Tuning a nanobody against IscX

The target is IscX from Chloroflexota, a small protein associated with iron-sulfur cluster assembly.

Target sequence: MLDWESSHALARALMVVHPDADLDSLGLEQLNAWILELPGFADDPNLVNDGILTDVLRDWYEEVTLDGAN

Starting nanobody: EVQLVESGGGLVQAGGSLRLSCVASGIDIGRRFLAWYRQPPGNERDWVATIVRRNKHYADSVKGRFTVSRDNAKNTLYLQMNSLEPEDTATYYCWDGRDSIWGQGTLVTVSS

Computed backbone of the complex, before any changes:
């Protein structure tokens, strides 16, 4: 289930759909748009806020950096 | 152990400026997903700004007035707050997103 409260699942889905994304240049508006386009996303687009988007972005950074950061 | 300690809060007149600091220990601040949040009196904690690597993001309510930055040599995160308004009155917290560590907060009061 992909919804605004599933930030880790959203991050993993975004990694699959956007494997070459440059997270260092990604804006929150673009992140929002990409989440709304994810297959299986099922939540009200109007419930998003910047805190939700920050949590998703944080989890996405963690997914892409864990294998190489340590 | 990881610790974050905020400072720089105080009383300031509307239109004024403050610079908040968040000194980190136990982590390398330059390699972390960091954010500032604020909690107005009687309200929920709201996101203010994020810095990670080269990427900076701001809440719409502070965009153009606040600037997040960091000094890796001092292991310190900053929030420069300009053109302060009474609605900016809150306790400000820094947050390390990797370990979900919060500082103790620093109170900013903006008077009219």
């Amino acid at each position: 289930m992909l919804d605004w409260e599933s930030s880790h699942a959203l991050a993993r889905a975004l990694m699959v759909v956007h494997p070459d994304a440059d997270l260092d240049s990604l804006g929150l508006e673009q992140l929002n748009a990409w989440i709304l386009e994810l297959p299986g996303f099922a939540d009200d687009p109007n419930l998003v806020n910047d805190g939700i988007l920050t949590d998703v972005l944080r989890d996405w950074y963690e997914e892409v950096t864990l294998d190489g950061a340590n | 152990e990881v610790q974050l300690v905020e400072s720089g809060g105080g009383l300031v007149q509307a239109g004024g400026s403050l610079r908040l600091s968040c000194v980190a220990s136990g982590i390398d601040i330059g390699r972390r997903f960091l954010a500032w949040y604020r909690q107005p009196p009687g309200n929920e904690r709201d996101w203010v700004a994020t810095i990670v690597r080269r990427n900076k993001h701001y809440a719409d309510s502070v965009k153009g007035r606040f600037t997040v930055s960091r000094d890796n040599a001092k292991n310190t995160l900053y929030l420069q707050m300009n053109s302060l308004e009474p609605e900016d009155t809150a306790t400000y917290y820094c947050w390390d997103g990797r370990d979900s560590i919060w500082g103790q907060g620093t109170l900013v009061t903006v008077s009219s």

The site on the target combines a loop, Leu23 to Gly27, with a helical surface that includes Leu28, Asp50, Thr54, Leu57, Arg58, Tyr61 and Glu62. Numbering runs sequentially along each chain, without an antibody scheme. Every structure here, and every gain, loss or lack of change, is computed rather than measured. Each step makes one or more swaps in the template, the best nanobody so far.

Q: Binder Phe33, in CDR1, rests against target Thr54, Leu57, Arg58 and Tyr61, while binder Ala59, in CDR2, has no steady partner. What does F33L/A59I do?

A: Predicted affinity decreases, and no reliable pose emerges. Leucine may cover this broad patch less well than a ring, though either swap could be responsible.

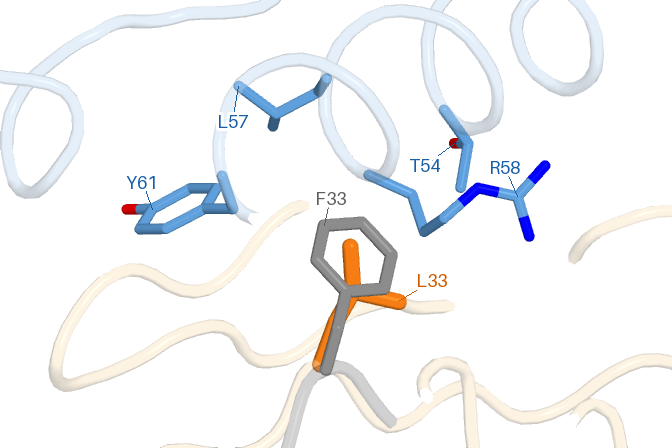
F33L overlaid on the template's pose, with the old side chain gray, the new one orange, and target Thr54, Leu57, Arg58 and Tyr61 blue. Each close-up shows one of several predicted models, with close polar atoms joined by dashes; the text goes by what most predictions agree on, which may be fewer bonds.

Q: In CDR2, Asn55 hydrogen-bonds to the target backbone at Leu23 and Leu26 and touches Asp24. How does N55V fare?

A: Predicted binding is weaker, with the nanobody's placement uncertain. Valine's side chain cannot form hydrogen bonds, so a hold on the loop is probably lost.

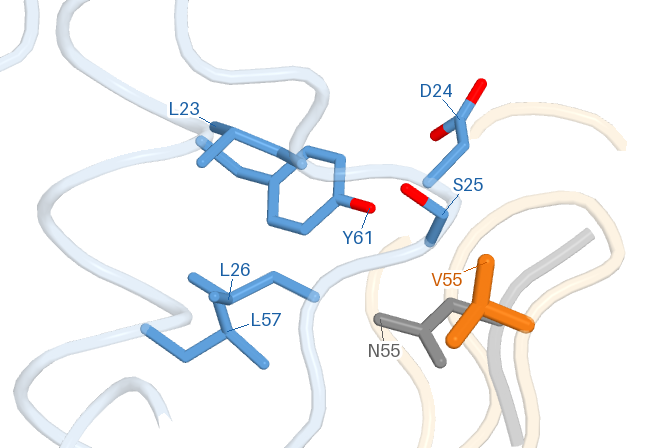
N55V overlaid on the template's pose, beside target Leu23, Asp24, Ser25 and Leu26.

Q: Val52, also in CDR2, leans on target Tyr61. What follows from V52G?

A: A predicted loss, without a dependable pose. Glycine removes the side chain that meets the ring and may also loosen the binder's backbone.

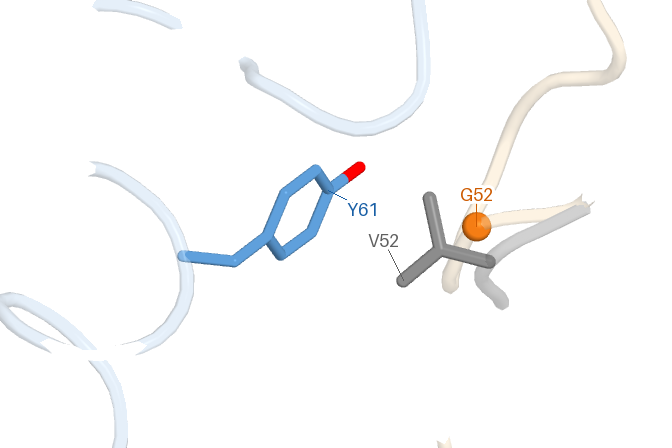
V52G overlaid on the template's pose, beside target Tyr61.

Q: Binder Phe33 and Val52 both touch target Tyr61. What happens with F33Q/V52I?

A: The predicted effect is negative, and the new contacts cannot be trusted. Polar glutamine may suit the patch poorly, or the larger isoleucine may crowd it.

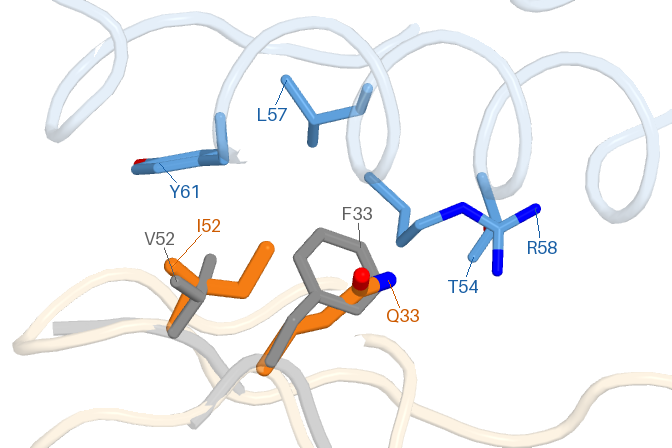
F33Q/V52I overlaid on the template's pose, with target Thr54, Leu57, Arg58 and Tyr61.

Q: His57, in CDR2, hydrogen-bonds to the backbone of target Leu26 and touches target Gly27, Leu28 and Leu57. Asp99, in CDR3, has no steady contact. What about H57Y/D99S?

A: Predicted affinity decreases, and the pose is unresolved. Tyrosine could be too long for the space beside the loop, but its effect is not isolated.

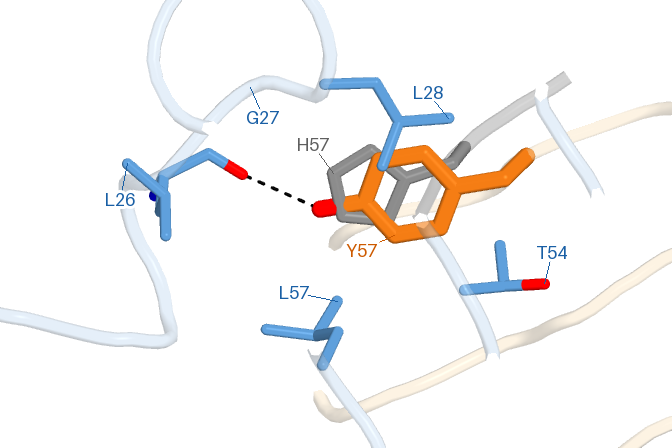
H57Y with target Leu26, Gly27, Leu28, Thr54 and Leu57.

Q: Arg31, in CDR1, grazes target Ala69. Arg53, in CDR2, forms a salt bridge with target Asp24 and lies against Tyr61. Where does R31H/R53I lead?

A: To a predicted loss, with no settled pose. Isoleucine cannot keep the salt bridge, a plausible cost, although the other swap may contribute.

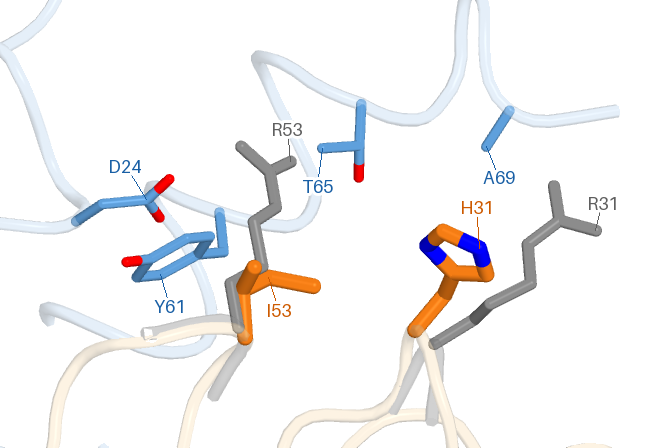
R31H/R53I overlaid on the template's pose, with target Asp24, Tyr61, Thr65 and Ala69.

Q: Suppose binder Arg31, with its light touch on target Ala69, changes alone. What does R31L give?

A: Weaker predicted binding and an uncertain placement. So faint an original contact does not explain the result.

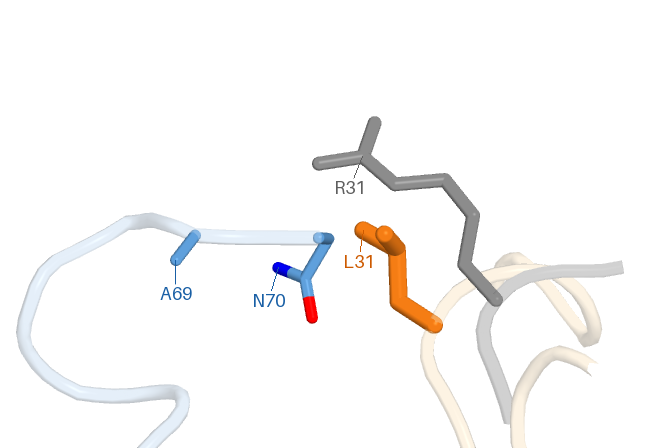
R31L near target Ala69 and Asn70.

Q: F33Y/V52I adds a hydroxyl to the binder's ring on the helical patch and enlarges the valine on target Tyr61. How does that fare?

A: Predicted affinity decreases, again without a reliable pose. Both residues grow, so crowding is possible, but neither can be singled out.

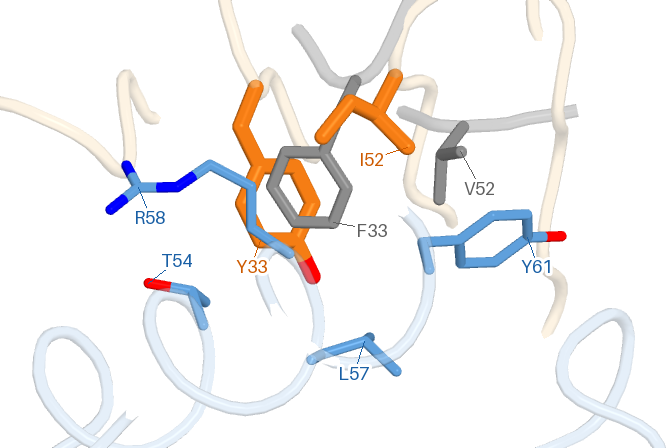
F33Y/V52I with target Thr54, Leu57, Arg58 and Tyr61.

Q: Thr50, in CDR2, brushes target Thr54, and the backbone of Gly97, in CDR3, hydrogen-bonds to target Arg58. What is the effect of T50V/G97I?

A: The predicted effect is negative, and the complex is poorly defined. One possibility is that bulky isoleucine disturbs a backbone shape that glycine allows.

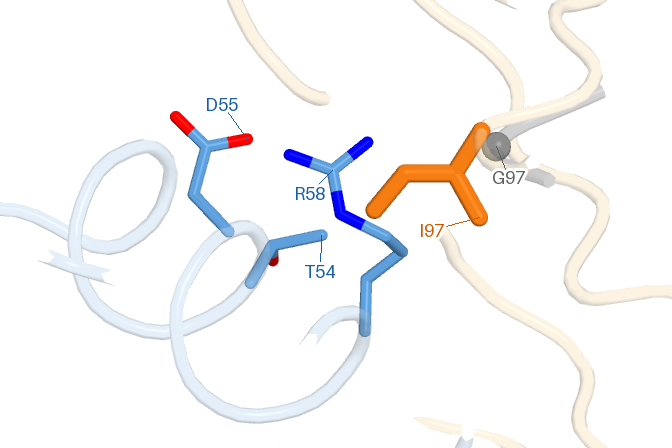
G97I overlaid on the template's pose, with target Thr54, Asp55 and Arg58.

Q: F33M/R53K keeps the binder hydrophobic where Phe33 meets the helical patch, and positive where Arg53 meets target Asp24 and Tyr61. What results?

A: A predicted loss, with no trustworthy pose. The flat shapes of the ring and the guanidinium group may matter, though this step cannot separate them.

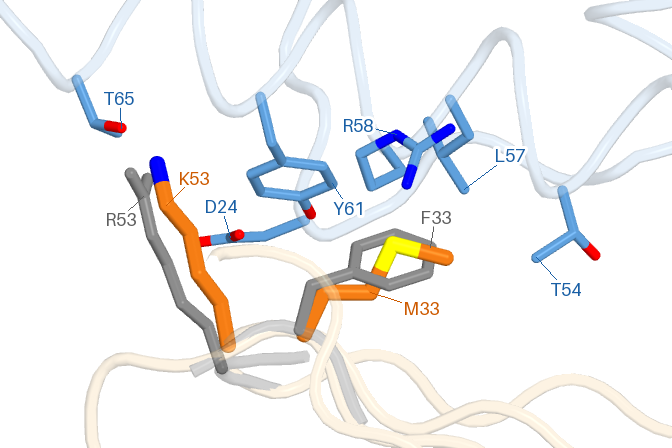
F33M/R53K overlaid on the template's pose, with target Asp24, Thr54, Leu57, Arg58 and Tyr61.

Q: Arg54, in CDR2, forms a salt bridge with target Asp24, while Ser100, in CDR3, has no steady partner. What does R54K/S100E do?

A: Predicted affinity increases, and this variant replaces the starting design as the template. Binder Lys54 still touches target Asp24 but lacks the salt bridge, while binder Glu100 gains one with target Arg58. The new charge pair may outweigh the old, although neither swap is tested alone.

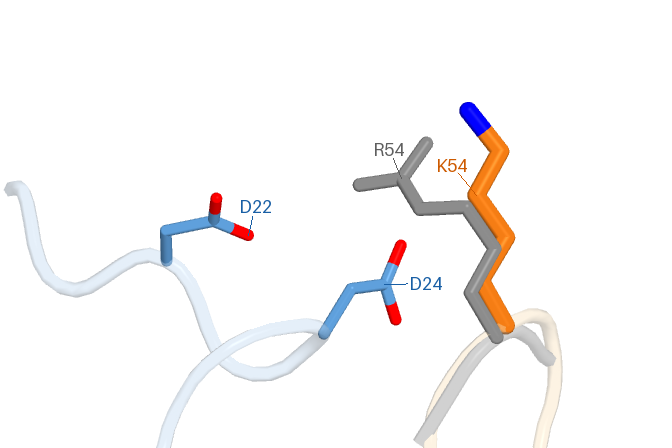
R54K near target Asp22 and Asp24.

Q: In this template, binder Ala59 just reaches target Asp50. How does A59K fare?

A: It brings a predicted gain and is carried forward. Lys59 still only grazes Asp50, but the binder's framework residue Trp47 now rests on target Thr54. Loose charge attraction or a small shift in seating could account for the gain.

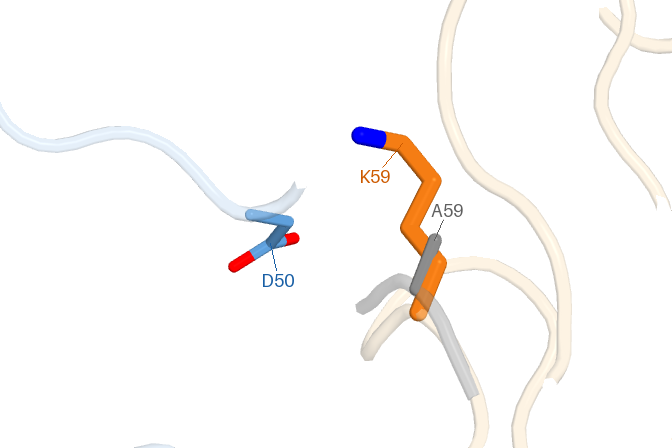
A59K near target Asp50.

Q: Binder Thr50 lightly touches target Thr54, and binder Glu100 pairs with target Arg58. What happens with T50D/E100D?

A: Predicted binding is weaker, and the nanobody adopts a different pose. Binder Asp50 forms a salt bridge with target Arg12, while binder Asp100 meets target Gly40. The added charge or the shortened side chain may disfavor the earlier arrangement.

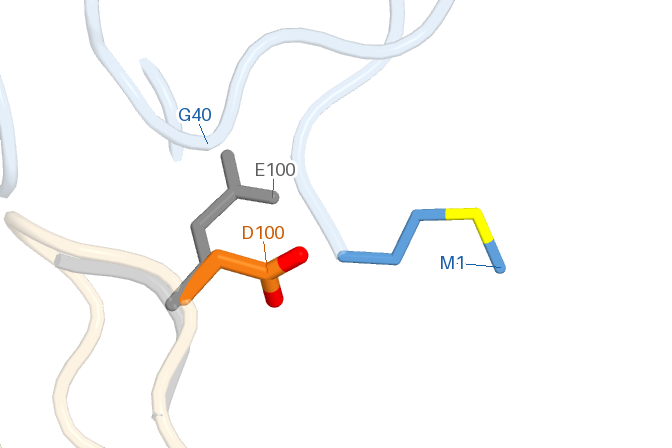
E100D near target Met1 and Gly40, with the template overlaid on the variant's pose.

Q: Binder Asp99 has no lasting contact with the target. What comes of neutralizing it with D99N?

A: Predicted affinity decreases. Asn99 finds no steady partner either, and binder His57 loses its hydrogen bond to target Leu26. The effect seems indirect, by a route the contacts do not reveal.

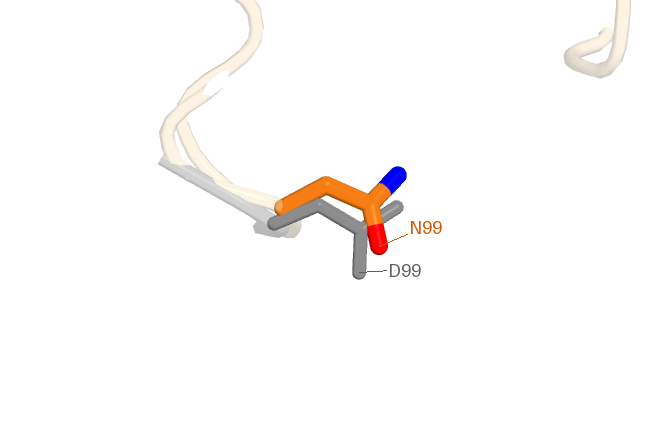
D99N, with no target residue near enough to draw.

Q: Arg98, in CDR3, now touches target Glu62 and holds target Asp67 through a salt bridge and a hydrogen bond to its backbone. Binder Glu100 pairs with target Arg58. What about R98H/E100D?

A: The predicted loss is large, and no dependable pose remains. Histidine is shorter than arginine and mostly neutral, and aspartate has less reach than glutamate, so both charge pairs may fail together.

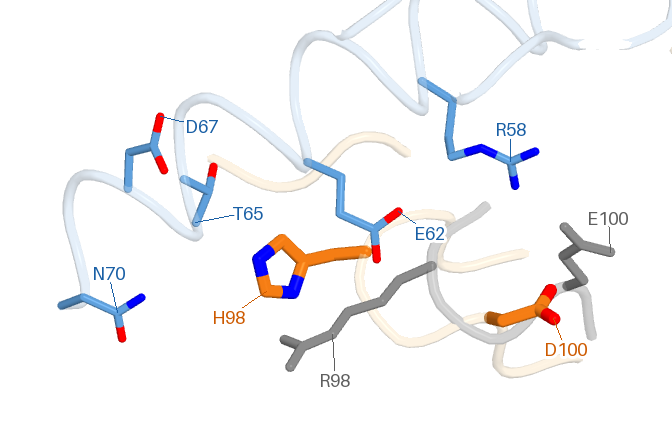
R98H/E100D with target Arg58, Glu62, Thr65, Asp67 and Asn70.

Q: Ile29, in CDR1, makes no steady contact. Binder His57 hydrogen-bonds to the backbone of target Leu26 and touches target Gly27 and Leu57. What does I29V/H57L give?

A: A large predicted gain, and both swaps are kept. Binder Val29 has no steady partner, while binder Leu57 gives up the hydrogen bond and settles against target Leu28. A compact hydrophobic side chain may fit here better than histidine or tyrosine, though an indirect contribution from Val29 remains possible.

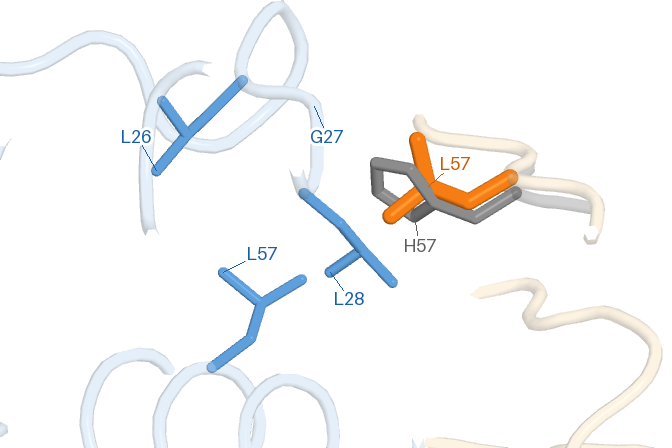
H57L with target Leu26, Gly27, Leu28 and Leu57.

The best design overall carries I29V/R54K/H57L/A59K/S100E. Its predicted binding is far stronger than the starting nanobody's, and its interface is modelled with confidence.

Final sequence: EVQLVESGGGLVQAGGSLRLSCVASGIDVGRRFLAWYRQPPGNERDWVATIVRKNKLYKDSVKGRFTVSRDNAKNTLYLQMNSLEPEDTATYYCWDGRDEIWGQGTLVTVSS

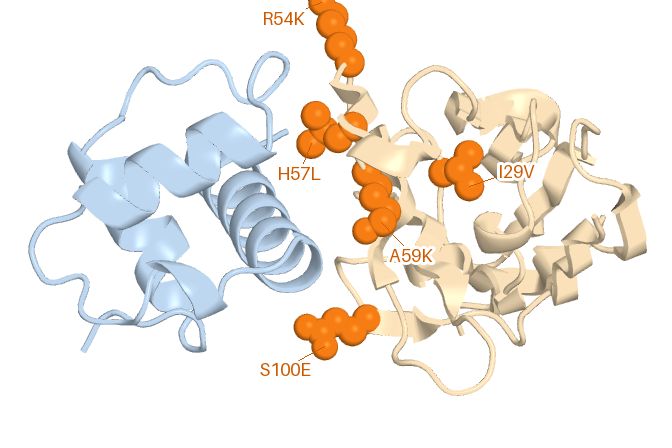
The final complex, with the target pale blue, the binder pale orange, and side chains that differ from the start as orange spheres.

What, then, does this target want? On its helical surface, the predictions favor aromatic and hydrophobic cover: binder Phe33 across target Thr54, Leu57, Arg58 and Tyr61, binder Val52 on Tyr61, and binder Trp47 and Leu57 on target Leu28. Along the target's loop, they favor binder Asn55 for hydrogen bonds to the backbone, with positive Arg53 and Lys54 beside target Asp24.

In CDR3, the favored design surrounds target Arg58 with the Trp95 ring, the Gly97 backbone and acidic Glu100, while binder Arg98 pairs with target Glu62. Elsewhere, lysine is favored over alanine at binder position 59, near target Asp50.

The predictions argue against stripping the side chain from binder Val52 or making Asn55 hydrophobic. They also discourage replacing binder Phe33, Arg53, Gly97 or Arg98, or shortening Glu100, though that evidence comes only from paired swaps. Even binder Arg31 and Asp99, with little or no target contact, deserve care, since a single swap at each weakens predicted binding.